The binder covers a patch of 3-dehydroquinate synthase from Eubacteriales where two helices and their neighboring loops come to the surface. One side of the patch is largely nonpolar, with exposed proline and leucine, while the other carries glutamates and a lysine. Every structure and effect on binding described here is a computed prediction, a plausible estimate that has not been measured.

Target sequence: MQLTVNTSKPYEIIIERGCLDELGGRCAALFSAGAKAAVISDSNVFPIYGERAMASLREAGFAPSSFVFPAGEGSKQLSTVGDMLGFLAQQGLTRSDFLVALGGGVTGDMAGFAAACYLRGVSFVQVPTSLLAQVDSSVGGKTAVDLPQGKNLAGAFHQPALVLIDPDTLGTLPPLFFSDGMGEVIKYGCIRSRALFDTLRDAADLTPQMESILFSCVDCKREIVEHDEFDTGERMVLNFGHTLGHALEKAHSYTGLTHGAAVGIGMVLMAHLGEHMGLTEAGTTEQIASLLEKYGLPVSDSTPLDQIVEATALDKKGLGGDLRIVLLRTIGDSFVHRLPRAEFARLCREAFAEWEGR

Starting binder, an 87-residue minibinder: GSSSSSSSRRLSPEARKIAAEMRRLFVRLQRLLEEGDPDNDEEIDEILAELEELLDELEEATGNNPYYNNYKRMYRQYLELVRRYRR

Here is the predicted structure of the unmutated complex.
């Protein structure tokens, strides 16, 4: 399956089992014969897929090289990108050459940022190997690294020339990370696609439908990104569940609650808040909770919800100003709702006073 | 339309507590594997034993259903990852 993302720099997304072996051929349609290709990957992914990617590029007439960094969020920093830039210069890459990001979201974000910086912009290709990267982080042109002051604070908007999604790479993904990525897959059903939501609800086994599920997620994100490429407004619906979810992740010191788990709980809480406010169709919360549990994701957390609401609503200057939150009208239909921070805090306290799993 | 029995049924409070504990252990297990430190081998074995026990408890609480089967699959996949790690 394939689709075109029509941003300021249009590109294609290919979703096909086995397409990793077509990397070289797909790149040959975009880049000059003999071009250098810097394959960027981590210490977990490169041993599994690195030689397949390198061989495919060589067979297509490219000159591949590899930069492999230690796996994990700890590598997601400016110094690693600095090392990547040094590597690109040492290999002699020019404006007609390209990077290949082979791995999860950390790899894609860093390789994309390196591509944005090197020679003030060179082309790169995304080859995402985690579920989360395949449905979310590889699409939309955001690149980032972490700073000591917080996650994803330094980066650029830089669109890939191609995104190549091979669902077969999910077969080597650690099971926790597959479950974690399902949080975002369910989010796409909630915010834009009742059909996707119903598919996930009814499937006994996702494997036969994985290409179409990935396509539905990517097509959903494509539509949203095309209307707000630089994340200035409507792209915010992608944050459904993230407002409270990020506070939950932080309350667990980013060690005890995974991103998808936190977002899942956040979606349940926001659906419940929306029902309390009379803005979300009754029964929506129960449908989301049931689907999350089906895919091994929690629907509640023991952290006191007053603490989570305070972390989300307050700023250091008090409860002044407005907050924008994402709510659902129904499953498949999301919107951004603007309200005073003090009102958000009050409504949450009312809505969550009797919430299970406080 | 047809509905999957798994999609329309919530876990009981008992089953949810068991599942939550299993997920916390999977998170810890994954982090230990990523560290790659041989000094973690005893803790990894303890976690796997706890997960096996919790999986039995989950089966008793839910029966053989999609929720139990999901956690069983995760456990089996982590057993294989640990074996590969130690080769």
């Amino acid at each position: 399956m394939q689709l075109t993302v029509n941003t300021s720099k249009p590109y294609e997304i290919i979703i096909e089992r086995g397409c990793l072996d077509e990397l070289g051929g797909r790149c040959a349609a975009l880049f000059s014969a003999g071009a250098k290709a810097a394959v960027i990957s981590d210490s977990n992914v490169f041993p599994i897929y690195g030689e397949r990617a390198m061989a495919s590029l060589r067979e297509a007439g490219f000159a591949p090289s590899s930069f492999v960094f230690p796996a994990g969020e700890g590598s997601k920093q400016l110094s690693t990108v600095g090392d990547m830039l040094g590597f690109l210069a040492q290999q002699g890459l020019t404006r007609s050459d390209f990077l290949v990001a082979l791995g999860g979201g950390v790899t894609g974000d860093m390789a994309g940022f390196a591509a944005a910086c090197y020679l003030r912009g060179v082309s790169f290709v995304q080859v995402p190997t985690s579920l989360l990267a395949q449905v979310d982080s590889s699409v939309g042109g955001k690149t980032a690294v972490d700073l000591p002051q917080g996650k994803n604070l330094a980066g650029a908007f830089h669109q890939p020339a191609l995104v190549l999604i091979d669902p077969d790479t999910l077969g080597t993904l650690p099971p926790l990370f597959f479950s974690d990525g399902m949080g975002e897959v369910i989010k796409y059903g909630c915010i834009r696609s009742r059909a996707l939501f119903d598919t996930l609800r009814d499937a006994a086994d996702l494997t036969p439908q994985m290409e179409s599920i990935l396509f539905s997620c990517v097509d959903c994100k494509r539509e949203i990104v095309e209307h707000d490429e630089f994340d200035t407004g409507e792209r915010m619906v992608l944050n459904f569940g993230h407002t409270l979810g990020h506070a939950l992740e932080k309350a667990h010191s980013y060690t005890g609650l995974t991103h998808g788990a936190a977002v899942g709980i956040g979606m349940v809480l926001m659906a419940h808040l929306g029902e309390h406010m009379g803005l979300t169709e009754a029964g929506t919360t129960e449908q989301i909770a049931s689907l999350l549990e089906k895919y091994g994701l929690p629907v509640s957390d023991s952290t006191p919800l007053d603490q989570i609401v305070e972390a989300t609503a307050l700023d250091k200057k008090g409860l002044g100003g407005d907050l924008r939150i994402v709510l659902l009208r129904t499953i498949g239909d999301s919107f951004v709702h603007r309200l005073p921070r003090a009102e958000f805090a009050r409504l949450c306290r009312e809505a969550f006073a009797e919430w299970e799993g406080r | 339309g047809s509905s999957s029995s798994s999609s329309s049924r919530r876990l009981s409070p008992e089953a949810r507590k068991i599942a939550a504990e299993m997920r916390r252990l999977f998170v810890r297990l994954q982090r230990l594997l990523e560290e790659g430190d041989p000094d973690n081998d005893e803790e990894i074995d303890e976690i796997l034993a706890e997960l096996e026990e919790l999986l039995d408890e989950l089966e008793e609480a839910t029966g053989n259903n999609p929720y139990y089967n999901n956690y069983k699959r995760m456990y089996r996949q982590y057993l294989e990852l640990v074996r590969r790690y130690r080769r």

The binder lays its second and fourth helices over the target's Pro174–Phe177 stretch and the loop around Gly296. Binder loops reach the target helix that runs from Glu286 to Tyr295.

## Asn70→Leu

Asn70, in the binder's fourth helix, only grazes the target's Tyr295 and Gly296. Benchmarked against the starting design, the Asn70→Leu mutant ranks higher for predicted binding and becomes the current lead.

The leucine packs against Tyr295. A nonpolar side chain probably makes better use of that aromatic neighbor than a short amide, and leucine is also more at home in a helix.

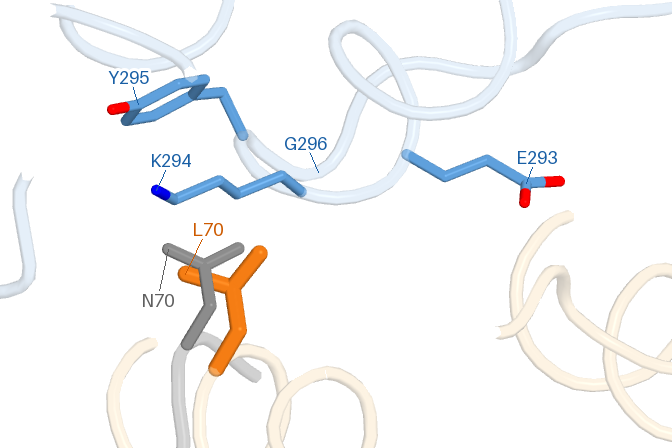
Asn70→Leu beside target Glu293, Lys294, Tyr295 and Gly296, with the old side chain in gray, the new one in orange and target residues in blue. The close-ups each come from a single predicted structure, whose polar contacts are dashed; the discussion ignores those that don't recur across predictions.

## Arg23→Leu

From the binder's second helix, Arg23 hydrogen-bonds to the target's Ser179, Thr258 and Gly296 backbone, and lies against Leu176 and Pro298. With Arg23→Leu, the binder is expected to bind less avidly, so the arginine stays.

Leucine packs on Gly296 and Pro298 but offers no side-chain hydrogen bonds. New contacts from binder Val27 to Gly256 and from Arg31 to the Thr255 backbone do not compensate. This spot seems to need arginine's reach and polar tip.

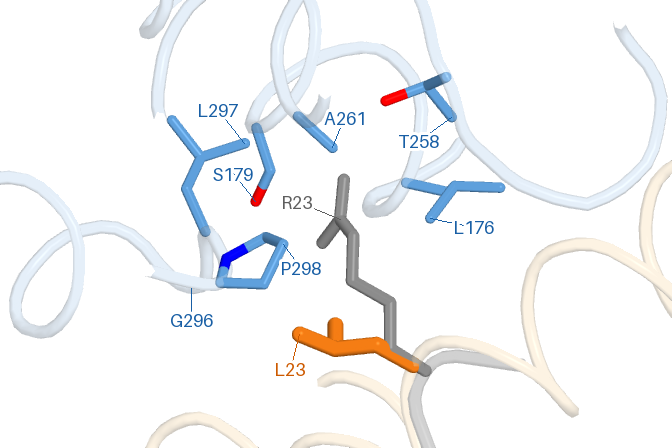
Arg23→Leu among target Leu176, Ser179, Thr258, Gly296 and Pro298.

## Arg31→Ser

Farther along the same helix, Arg31 rests against the target's Thr255. Predicted binding after Arg31→Ser is essentially unchanged, and the swap is not kept.

Serine makes no lasting contact with the target. The arginine's contact is presumably peripheral and worth little.

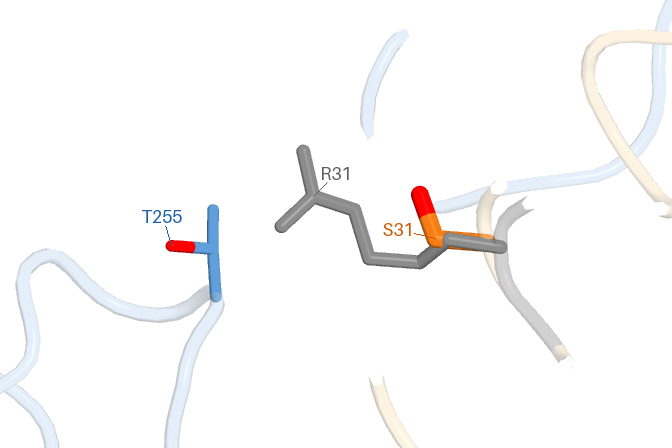
Arg31→Ser next to target Thr255.

## Tyr78→Phe

Tyr78, in the binder's fourth helix, sits on the target's Pro175 and Leu176. In the Tyr78→Phe mutant, the modelled association is about as strong as in the current lead, which keeps its tyrosine.

The ring still covers Leu176, though no longer Pro175. Binder Phe26 gains contact with Leu176, and Tyr71 hydrogen-bonds to the Gly296 backbone. Meanwhile, binder Arg16 loses its salt bridge to Glu293, Gln30 leaves Leu176 and Leu81 leaves Pro174. These shifts may cancel, and the hydroxyl appears dispensable.

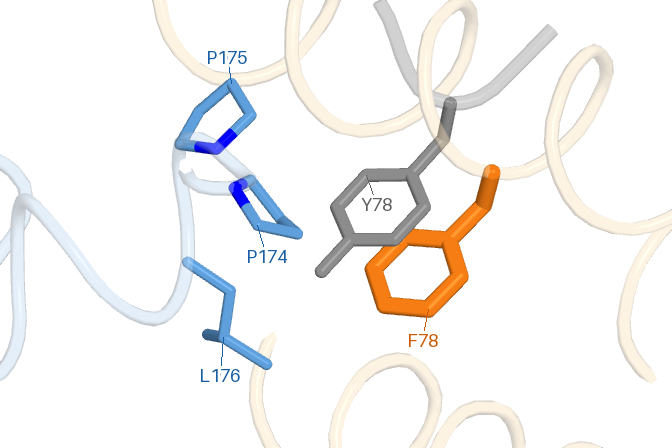
Tyr78→Phe over target Pro174, Pro175 and Leu176.

## Val27→Phe

Val27, in the binder's second helix, also contacts the target's Leu176. Relative to the current lead, Val27→Phe seems to leave predicted complex formation unaffected, and valine is retained.

The larger ring keeps Leu176 and extends to Thr255 and Thr258, while binder Arg10 loses its packing on Glu293. The added contact brings no net benefit, perhaps because partly polar threonines are indifferent partners for a phenyl ring.

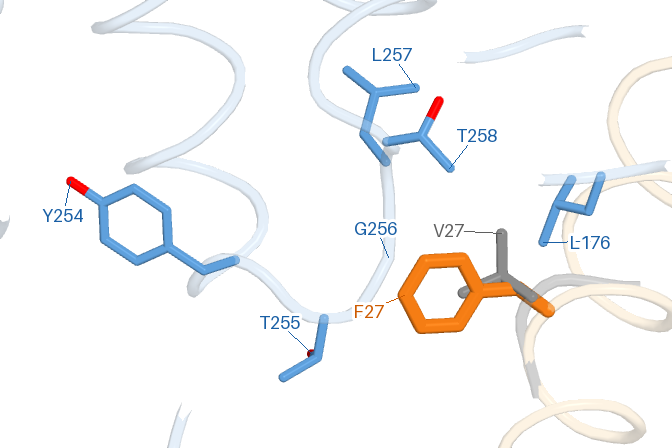
Val27→Phe between target Leu176 and the Tyr254–Thr258 segment.

## Arg10→Ser

Arg10, in a loop near the binder's N-terminus, forms salt bridges with the target's Glu286 and Glu293 and lies across Ala289 and Ser290. The computed grip of the Arg10→Ser mutant neither tightens nor loosens appreciably, so the current lead stands.

Serine just brushes Glu293. Binder Leu11 also loses its backbone hydrogen bond to that glutamate, while Arg16 picks up target Val299. Exposed salt bridges often contribute little because water solvates the separated charges well, which may be the case here.

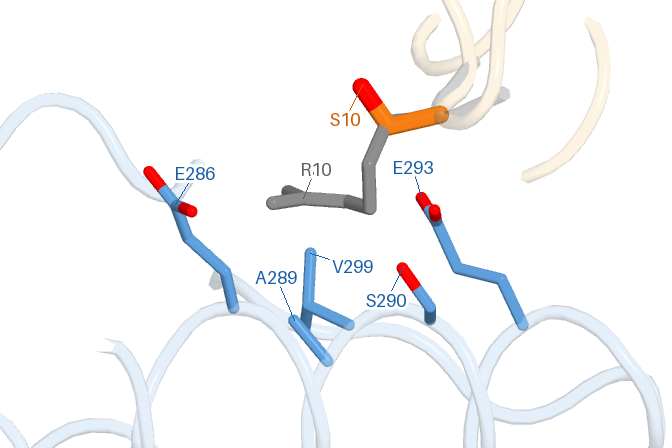
Arg10→Ser facing target Glu286, Ala289, Ser290 and Glu293.

## Arg10→Tyr

This swap puts an aromatic ring in place of the same arginine and its salt bridges to target Glu286 and Glu293. Benchmarked against the current lead, Arg10→Tyr ranks about equally for predicted binding and is not carried forward.

Tyrosine, too, scarcely reaches Glu293. Binder Arg16 again finds Val299, and Arg31 hydrogen-bonds to the Thr255 backbone. Since both a small and a bulky replacement are tolerated, this side chain probably matters less than its contacts suggest.

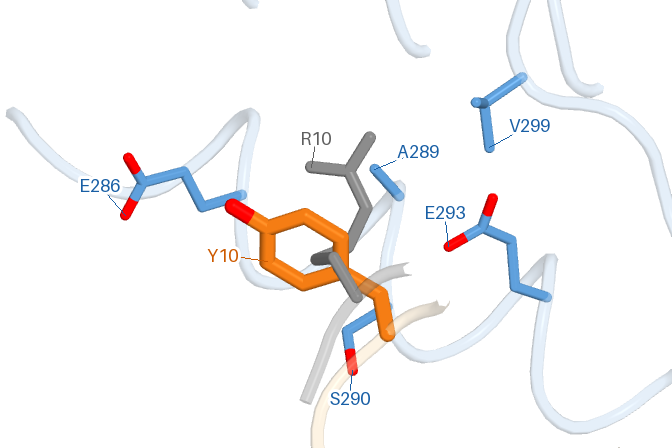
Arg10→Tyr alongside target Glu286, Ala289, Ser290 and Glu293.

## Tyr67→Asp

Tyr67, in the loop before the binder's fourth helix, leans on the target's Glu293 and Lys294. With Tyr67→Asp, the binder may well bind more avidly, according to the prediction. The swap joins Leu70 in the current lead.

Aspartate forms a salt bridge with Lys294, and other contacts appear: the backbone of binder Arg9 hydrogen-bonds to Ser290, Arg23 pairs with Asp180, and Tyr68 settles on Glu293. The gain may come from matching the lysine's charge, from this wider reseating, or from both.

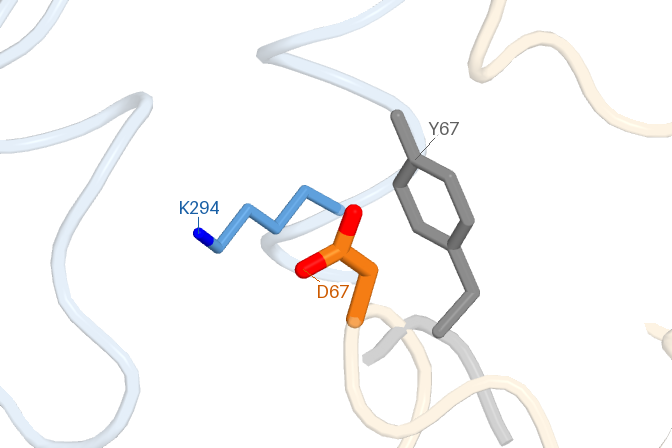
Tyr67→Asp near target Lys294, with the old binder laid onto the new pose.

## Val27→Phe with Asp67 present

In the lead that now carries Asp67, binder Val27 still rests on target Leu176. Predicted binding after Val27→Phe is reduced in this setting, and valine stays.

The ring reaches Leu176, Thr255 and Thr258 as before. This time, however, binder Arg23 gains contact with Leu176 and loses its salt bridge to Asp180. Phenylalanine lies one helical turn away and plausibly nudges the arginine aside. The earlier lead had no such bridge to lose, which could explain why the same swap was neutral there.

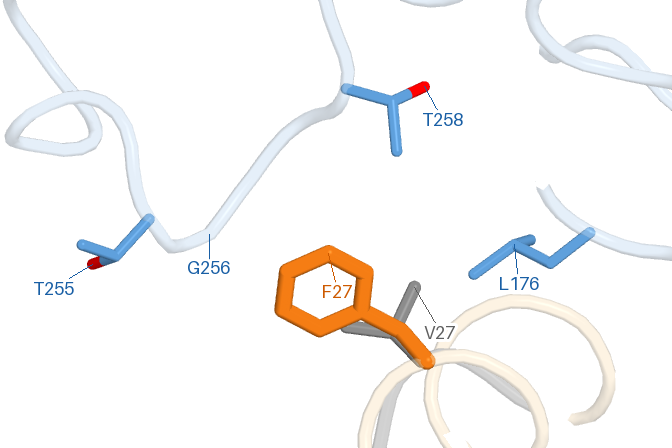
Val27→Phe in the Asp67 binder, beside target Leu176, Thr255, Gly256 and Thr258.

## Leu11→His

The binder's loop residue Leu11 holds target Glu293 through both packing and a backbone hydrogen bond. In the Leu11→His mutant, the modelled association is far weaker than in the current lead, so leucine remains.

Histidine still lies against Glu293 and hydrogen-bonds to it, but the backbone bond is gone. Binder Arg9 loses its bond to Ser290, Arg10 comes off Ala289 and Ser290, and Arg23 gains contact with Leu176. The likely problem is that the polar ring unsettles the loop as a whole.

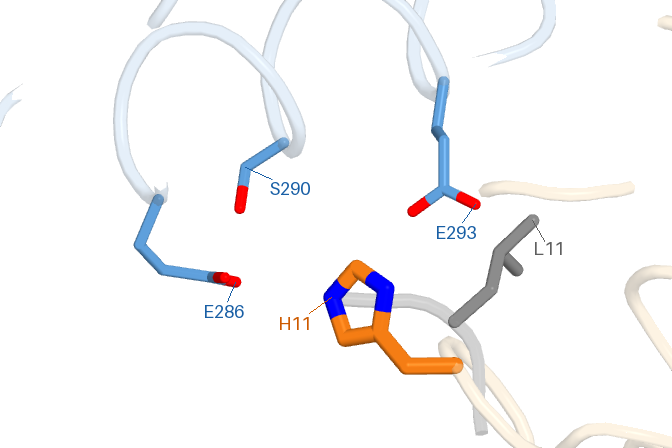
Leu11→His near target Glu286, Ser290 and Glu293.

## Arg73→Tyr

Arg73, in the binder's fourth helix, makes only glancing contact with the target's Ala204. Relative to the current lead, Arg73→Tyr seems to make no difference to predicted complex formation, and it is not adopted.

The tyrosine skims Pro175 instead. Neither side chain engages the target firmly in this comparison, which probably explains the indifference.

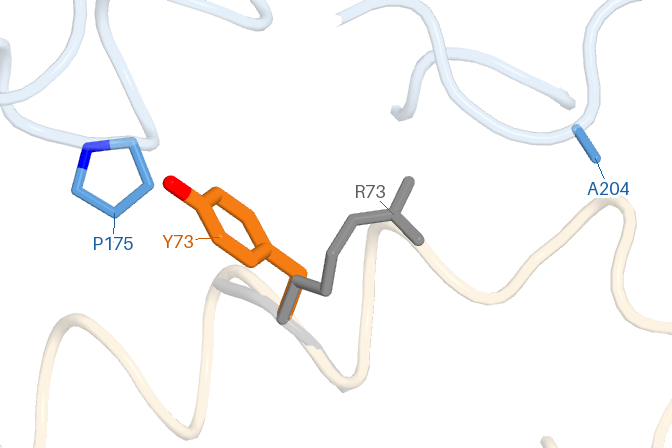
Arg73→Tyr near target Pro175 and Ala204.

## Leu11→Phe

Here a larger nonpolar residue replaces binder Leu11, which packs on target Glu293 and binds it through the backbone. The computed grip of the Leu11→Phe mutant loosens, and the current lead is unchanged.

Phenylalanine preserves the backbone hydrogen bond but not the packing. The binder also loses contacts that arrived with Asp67: Arg9 to Ser290, Arg23 to Asp180 and Tyr68 to Glu293. Both rings tried here break the Arg9 bond, suggesting that leucine's shape helps seat the loop and that hydrophobicity alone is insufficient.

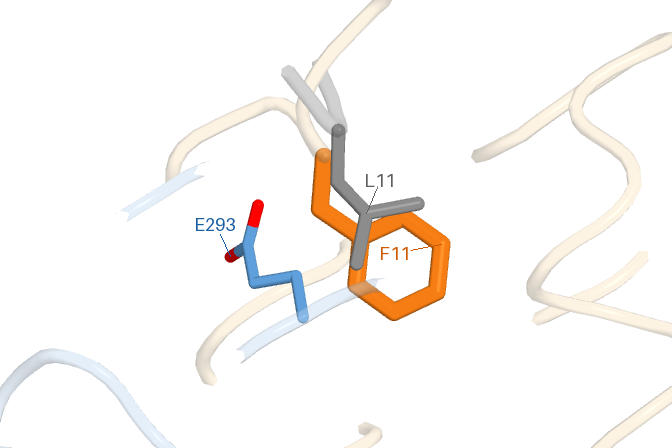
Leu11→Phe next to target Glu293.

## Leu70→Phe

Binder Leu70, introduced earlier, packs against the target's Tyr295. Benchmarked against the current lead, the Leu70→Phe mutant ranks higher for predicted binding and takes its place.

The ring keeps Tyr295 and adds Phe178, Ser179 and Gly296, spanning both target helices. The progression from asparagine through leucine to phenylalanine suggests a partly aromatic hollow that rewards fuller nonpolar filling.

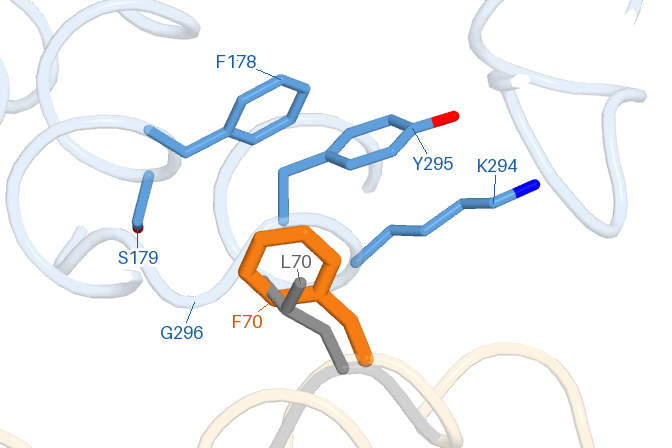
Leu70→Phe among target Phe178, Ser179, Lys294, Tyr295 and Gly296.

## The resulting binder

The best design overall carries Tyr67→Asp/Asn70→Phe. It is predicted to bind far better than the starting binder, and its interface is modelled with confidence.

Final sequence: GSSSSSSSRRLSPEARKIAAEMRRLFVRLQRLLEEGDPDNDEEIDEILAELEELLDELEEATGNNPDYNFYKRMYRQYLELVRRYRR

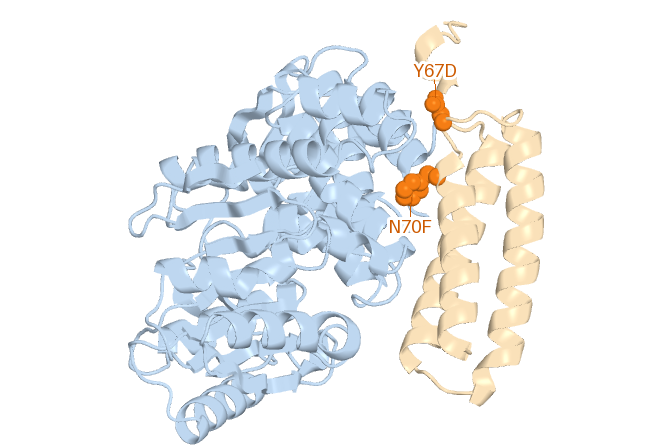
The whole final complex, with the target in pale blue, the binder in pale orange and the side chains that differ from the start as orange spheres.

## What this target wants

The predictions favor a large nonpolar side chain at binder position 70, with phenylalanine the best of those tried, against target Phe178 and Tyr295. They favor aspartate at 67, opposite Lys294, and arginine at 23, within reach of Ser179, Asp180, Thr258 and the Gly296 backbone. Leucine is preferred at 11, against Glu293. Around target Pro175 and Leu176, a compact valine at 27 and an aromatic ring at 78 suit the nonpolar surface.

Binder positions 10, 31 and 73 look permissive, and the swaps tried there bring no predicted gain. The changes to avoid are a ring at 11, a nonpolar replacement for Arg23, and extra bulk at 27 once Asp67 is in place.